A tryptophan on a helix, with isoleucine, leucine and valine side chains nearby and charged residues around them, distinguishes this site on a winged helix-turn-helix domain-containing protein from Propionibacteriaceae.

Target sequence: MIDVTDEEVAILKRWKKRSDTLVLIRLKAEAILYMSRGVDIRIVADLVDRTGKTVNGWLADWKRERLASVVTGHAGN

The binder is a nanobody, starting from this sequence: QLQLVESGGGLVQAGGSMRLSCAASRNISTYEDGWHRQAPGKQRELVAKIYRGSTWYADSVKGRFTISRDNTKNTVYLQMNSLKVEDTAVYYCAALDHEEPLRYWGQGTQVTVSS

Backbone model:
């Protein structure tokens, strides 16, 4: 189970629901939310239609940058 | 469009102190502001963040670094005390708008800690 604060949960849920949110951002937000609830990472990968390697990468990025890791990461954007 | 400009970096001896500043081109009081660093050959890592008066720090800097914000100057600070050679990195300011999944980065400032 990964560390995600209640405030971060609320923000991720809001990002997920926006009509203009890029698909990748939505999938990352979903993956983090699933893992915060203790869902097995292999099941998370299936739910977001990605490899376990990709989702593990997202988890590692979350541990380093938290919310900022979910954004697409374009500099100065 | 938000611009962020870091300043205050340079060379400092281990055990010393330094304060970094991040000036924003407009009001950032509702943003989650953070300092990240990237040492040579390593991935960029979040060092400290501040949102509405709540702060967070990486374990490697707790008790030594303090993030603060002056909303009247649209400026975020990182006070770095008891500096170690391991703190040597380019330090980046970031601002994240919680209403949109967009983040803004500064161009970075070099901090070099000599033994």
């Amino acid at each position: 189970m990964i560390d995600v604060t209640d405030e971060e949960v609320a923000i991720l849920k809001r990002w997920k629901k926006r009509s203009d949110t890029l698909v990748l951002i939505r999938l990352k937000a979903e993956a983090i939310l699933y893992m915060s609830r203790g869902v097995d990472i292999r099941i998370v990968a299936d739910l977001v239609d990605r490899t376990g390697k990709t989702v593990n990468g997202w988890l590692a990025d979350w541990k380093r940058e938290r919310l900022a890791s979910v954004v697409t990461g374009h500099a100065g954007n | 469009q938000l611009q962020l400009v870091e300043s205050g970096g340079g060379l400092v001896q281990a055990g010393g102190s330094m304060r970094l500043s991040c000036a924003a081109s407009r009001n950032i009081s509702t943003y989650e502001d953070g300092w990240h660093r990237q040492a040579p050959g390593k991935q960029r890592e979040l060092v400290a963040k501040i949102y509405r008066g709540s702060t967070w720090y990486a374990d490697s800097v707790k008790g030594r670094f303090t993030i603060s914000r002056d909303n009247t100057k649209n400026t975020v600070y990182l006070q770095m005390n008891s500096l170690k050679v391991e703190d040597t990195a380019v330090y980046y300011c970031a601002a994240l708008d919680h209403e949109e999944p967009l983040r803004y980065w500064g161009q970075g400032t070099q901090v070099t800690v000599s033994s």

All structures and binding effects here are computed rather than measured. Each candidate is made from the best design so far, called the reference, and compared with it. Numbering runs sequentially along each chain and follows no antibody scheme.

## Candidate 1: E99P

Proline replaces the binder's Glu99 in CDR3. The starting design has no reliable pose, so the glutamate's contacts are unknown. With E99P on the binder, predicted binding is down against the reference. The pose stays uncertain, leaving no contacts to explain the drop.

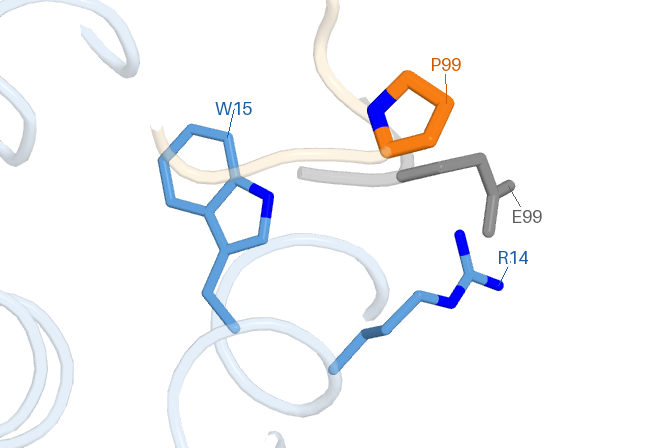
E99P, with the old side chain gray, the new one orange, and target residues Arg14 and Trp15 blue. Each close-up shows one of several predicted models, with close polar atoms joined by dashes; the text counts only contacts that most of the models share.

## Candidate 2: P101G

CDR3's Pro101, whose partners are also unknown, becomes glycine. Predicted binding with P101G worsens. No clear pose emerges, which suggests that freeing the backbone here is not enough.

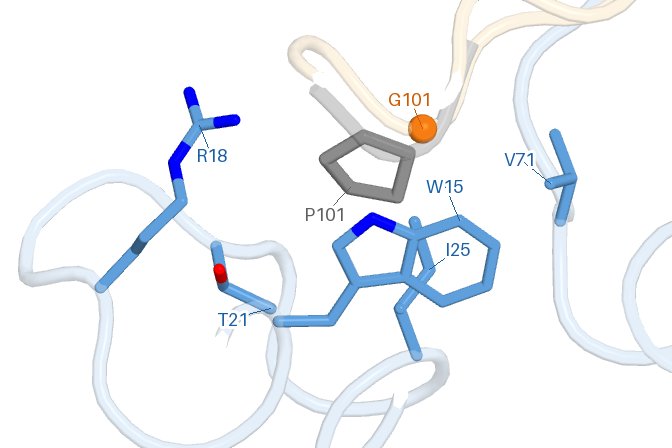
P101G with target residues Trp15, Ile25 and Val71.

## Candidate 3: H98E

Glutamate puts a negative charge in place of CDR3's His98, which has no assignable contacts. Under H98E, interaction with the target is expected to be disfavoured. The complex remains too uncertain to show why.

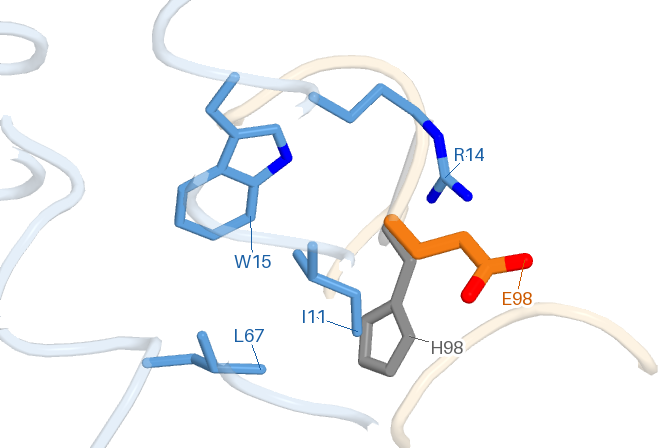
H98E with target residues Ile11, Trp15 and Leu67.

## Candidate 4: Y51F/L96A/Y104F

Tyr51 in CDR2 and Tyr104 in CDR3 lose their hydroxyls, while CDR3's Leu96 shrinks to alanine. None has known partners in the reference. Computed affinity following Y51F/L96A/Y104F turns out lower. The pose is unresolved, and no single change can be blamed.

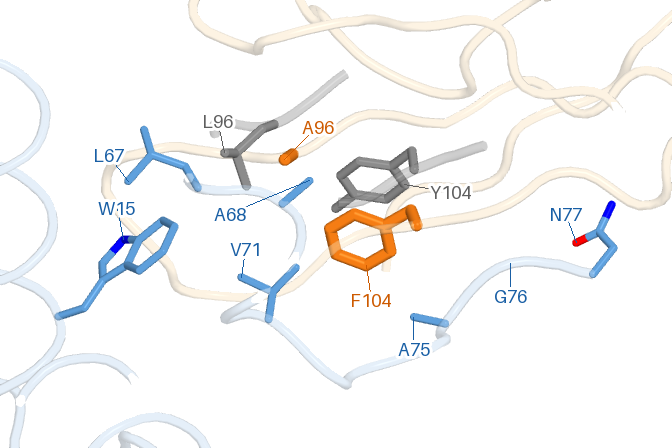
L96A/Y104F with target residues Trp15, Leu67, Ala68 and Val71.

## Candidate 5: L96W

The binder's Leu96, still without defined contacts, grows to tryptophan. Following L96W, modelled binding is reduced, and the starting design remains the reference. The ring may be too bulky, but there is no dependable pose to confirm this.

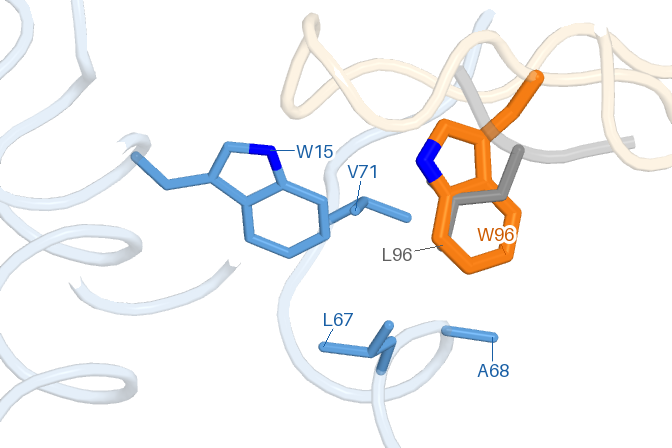
L96W with target residues Trp15, Leu67 and Val71.

## Candidate 6: P101L

Leucine replaces Pro101 in the as yet unplaced CDR3. With P101L on the binder, predicted binding is sharply up, and this candidate becomes the reference.

The nanobody now adopts a clear pose, with Leu101 against the target's Trp15, Ile25 and Val71. A hydrophobic side chain that reaches this patch probably anchors the loop. Glycine also removes the proline but offers nothing to bury, which fits its opposite result.

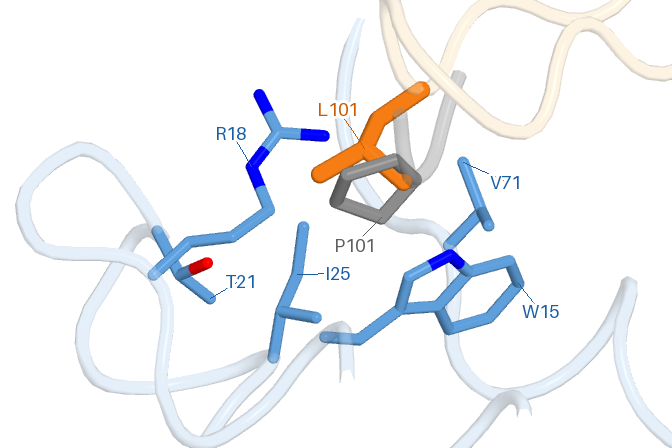
P101L with target residues Trp15, Ile25 and Val71.

## Candidate 7: D33M/L101M/L102R

Methionine replaces both CDR1's Asp33, which has no consistent target contact, and Leu101, on the hydrophobic patch. Arginine replaces CDR3's Leu102, which only grazes the target's Val71 and His74. Predicted binding with D33M/L101M/L102R improves, and all three changes carry forward.

Met101 keeps the target's Trp15 and Ile25 and trades Val71 for Thr21. Arg102 hydrogen-bonds to target His74, while Met33 finds no steady partner. Elsewhere, the binder's Arg103 shifts its packing from target Ala68 to Val71, and its Lys49 comes near the like-charged target Arg66. The new packing or hydrogen bond may help, but their effects cannot be separated.

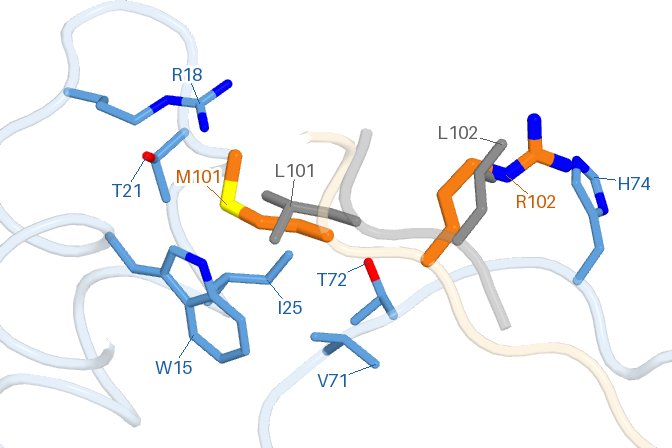
L101M/L102R with target residues Trp15, Thr21, Ile25 and His74.

## Candidate 8: E99Q

Neutral glutamine replaces Glu99, which makes a salt bridge and a backbone hydrogen bond with the target's Arg18. Under E99Q, the modelled interaction is essentially unaffected, so the reference stands. The salt bridge goes, the backbone bond stays, and binder Arg103 regains packing against target Ala68. The charge pair seems to add little, as is common near solvent.

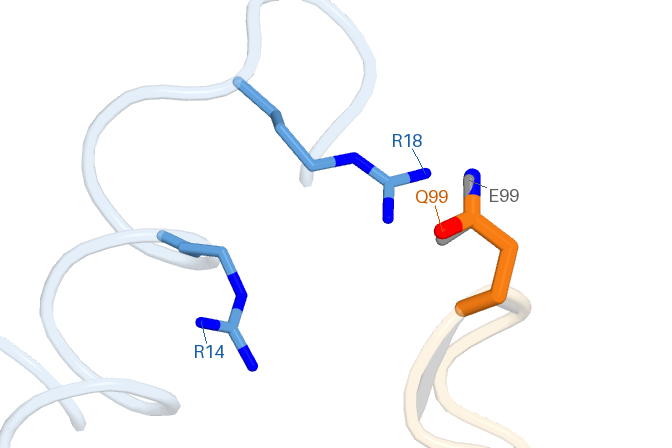
E99Q with target residues Arg14 and Arg18.

## Candidate 9: H98L/E99D/R103W

Three CDR3 residues change together. His98 lies against target Ile11 and Trp15, with a backbone hydrogen bond to the latter. Glu99 pairs with target Arg18, and Arg103 touches target Val71 and hydrogen-bonds to the backbone of Ala68. Computed affinity following H98L/E99D/R103W turns out far lower, and none is kept.

Leu98 preserves the histidine's contacts, Asp99 retains only the backbone bond, and Trp103 rests on target Ala68 and Thr72 without a hydrogen bond. This candidate alone cannot assign the loss.

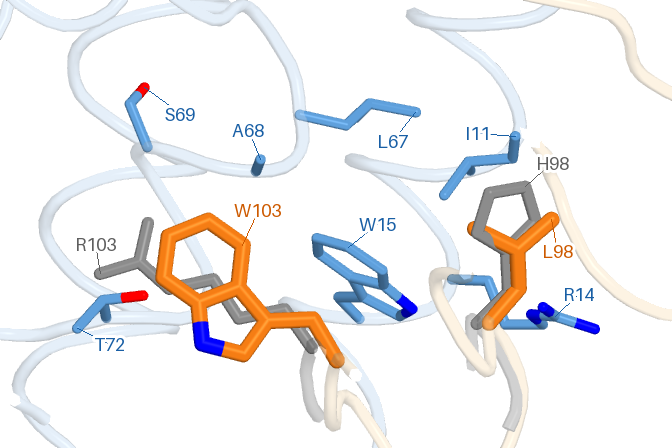
H98L/R103W with target residues Ile11, Trp15, Ala68 and Thr72.

## Candidate 10: R103W

Tryptophan is now the only change, replacing Arg103 beside the target's Ala68 and Val71. Following R103W, predicted binding is greatly reduced. Trp103 touches target Ala68, Val71 and His74 but lacks the hydrogen bond. Its large, rigid ring probably fits poorly despite those contacts, and this change could be enough to explain the previous candidate's loss.

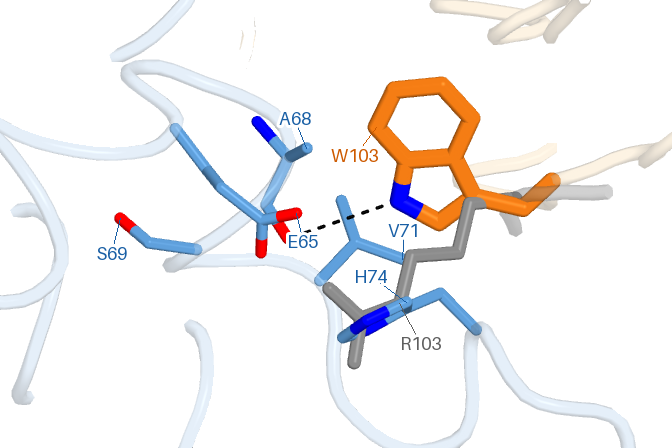
R103W with target residues Ala68, Val71 and His74.

## Candidate 11: H98F

Phenylalanine replaces His98, which sits against the target's Ile11 and Trp15. With H98F on the binder, computed binding is down against the reference. Phe98 keeps that packing and the backbone bond, and also reaches target Leu67. The contacts do not explain the loss, though the larger ring may crowd the site.

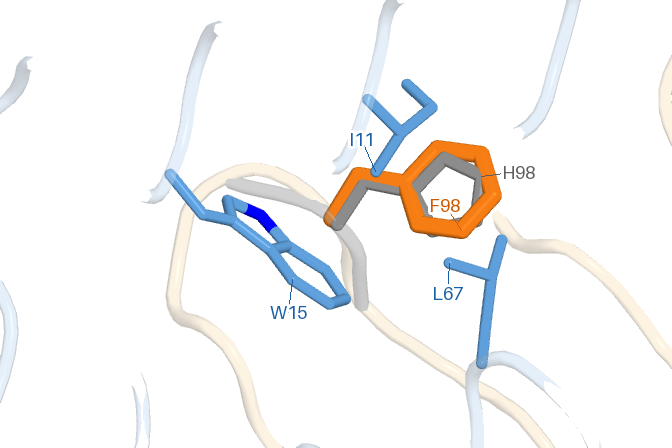
H98F with target residues Ile11, Trp15 and Leu67.

## Candidate 12: R102K

Arg102, hydrogen-bonded to the target's His74, becomes lysine. Predicted binding with R102K holds, and arginine stays in the reference. Lys102 loses the bond and merely brushes target Val71, so that bond appears dispensable.

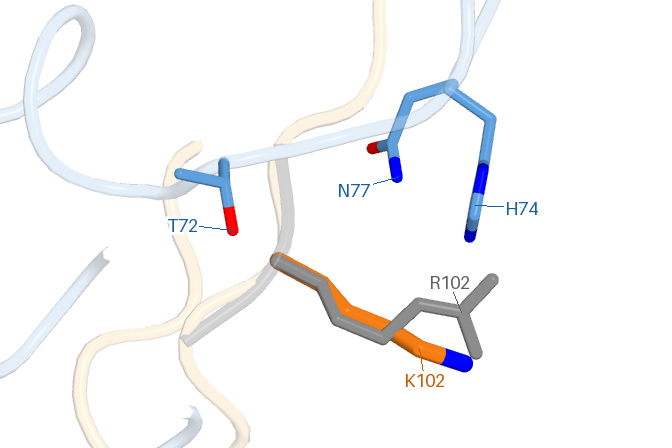
R102K with target residues Thr72, His74 and Asn77.

## Candidate 13: R103I

Isoleucine replaces Arg103, which bonds to the backbone of target Ala68 and leans on Val71. Under R103I, interaction with the target is predicted to be favoured, making this the new reference.

Ile103 packs against both residues with no hydrogen bond. A compact aliphatic group probably suits these small nonpolar side chains. Since isoleucine and tryptophan both give up the bond, shape is the likelier cause of tryptophan's penalty.

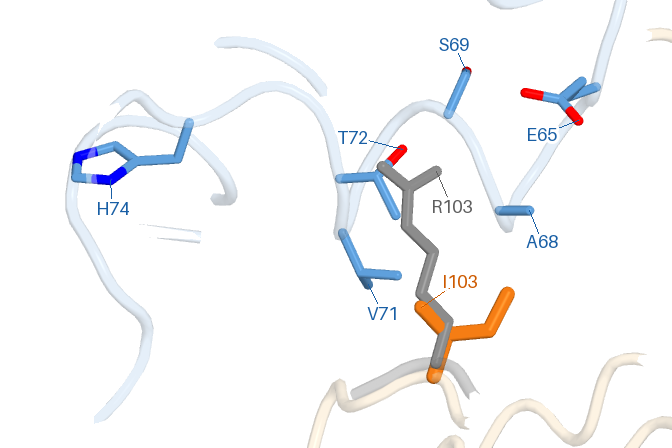
R103I with target residues Ala68, Val71 and Thr72.

## Candidate 14: H98L

Leucine alone replaces His98, next to the target's Ile11 and Trp15. Computed affinity following H98L turns out about unchanged, and histidine is retained. Leu98 makes the same packing contacts and backbone bond. Set beside glutamate and phenylalanine, this suggests a preference for a medium-sized, uncharged side chain.

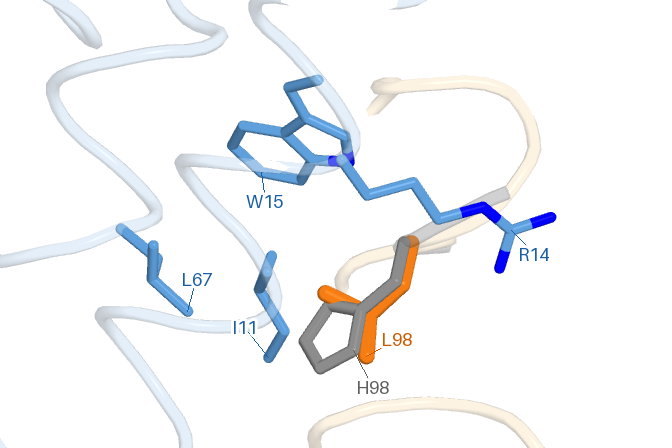
H98L with target residues Ile11, Trp15 and Leu67.

## Candidate 15: M101H

Histidine replaces Met101, which nestles among the target's Trp15, Thr21 and Ile25. Following M101H, modelled binding is steeply reduced. His101 still meets Trp15 and Thr21 but loses Ile25. A rigid, polar ring probably cannot fill this hydrophobic patch as leucine and methionine do.

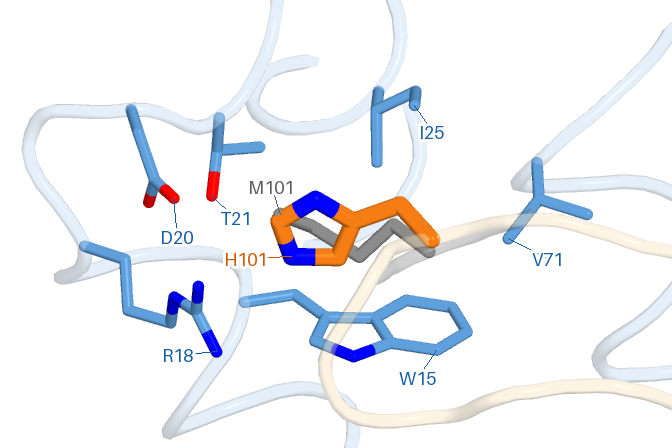
M101H with target residues Trp15, Thr21 and Ile25.

## Candidate 16: E99Y

Glu99, the salt-bridge partner of target Arg18, becomes tyrosine. With E99Y on the binder, predicted binding is flat, and the reference stands. Tyr99 lies against Arg18 and keeps the backbone hydrogen bond. The main chain seems to matter most here, which could also explain the result with proline, a residue that restricts the backbone and lacks an amide hydrogen.

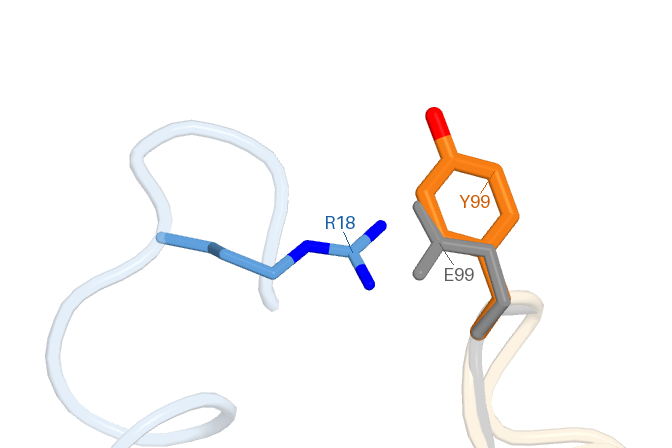
E99Y with target residue Arg18.

## Candidate 17: W56Y

Tyrosine replaces CDR2's Trp56, which rests against the target's Arg66. Predicted binding with W56Y holds, and the change is not adopted. Tyr56 makes the same contact, suggesting that either aromatic ring can support the arginine.

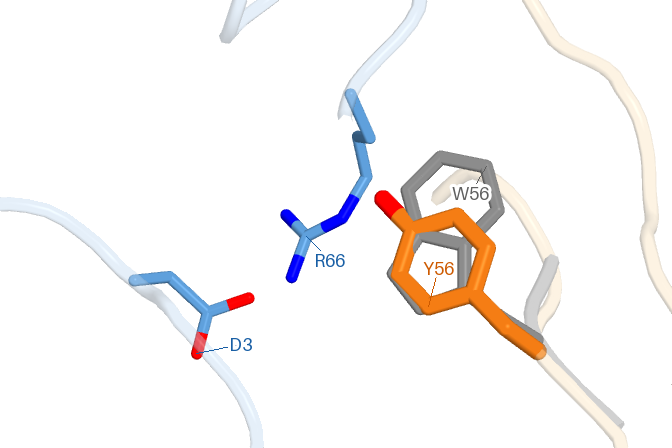
W56Y with target residues Asp3 and Arg66.

## The best design

Candidate 13 is the best overall. It carries D33M/P101M/L102R/R103I relative to the start, has a confidently modelled interface, and is predicted to bind far better.

Its sequence is: QLQLVESGGGLVQAGGSMRLSCAASRNISTYEMGWHRQAPGKQRELVAKIYRGSTWYADSVKGRFTISRDNTKNTVYLQMNSLKVEDTAVYYCAALDHEEMRIYWGQGTQVTVSS

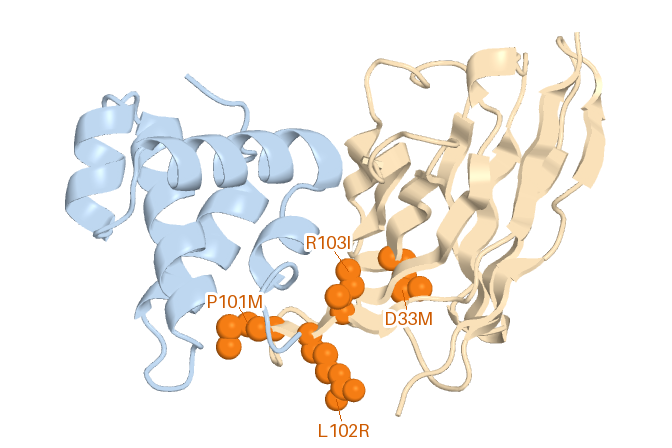
The whole final complex, with the target pale blue, the binder pale orange, and side chains that differ from the start as orange spheres.

## What the target wants

In the model, the framework and CDR2 meet the target's charged residues. The binder's Gln43, Arg44 and Leu46 hydrogen-bond to target Arg64, and its His36 and Arg44 engage target Glu65. Binder Lys49 forms a salt bridge with target Glu8, and binder Tyr51 touches target Glu7. None of these is tested alone. Opposite target Arg66, position 56 accepts tryptophan or tyrosine.

The clearest preferences lie in CDR3. The predictions favour methionine or leucine at 101, reaching target Trp15 and Ile25, and a compact hydrophobe such as isoleucine at 103, over target Ala68 and Val71. They favour histidine or leucine at 98, against target Ile11 and Trp15, and keeping Leu96 against target Leu67 and Val71. Position 99 accepts glutamate, glutamine or tyrosine, each with a backbone bond to target Arg18, and 102 accepts arginine or lysine.

The predictions argue most strongly against histidine or proline at 101 and tryptophan at 103, and also against phenylalanine at 98. On the weaker evidence of designs without a clear pose, they disfavour glycine at 101, glutamate at 98, proline at 99 and tryptophan at 96.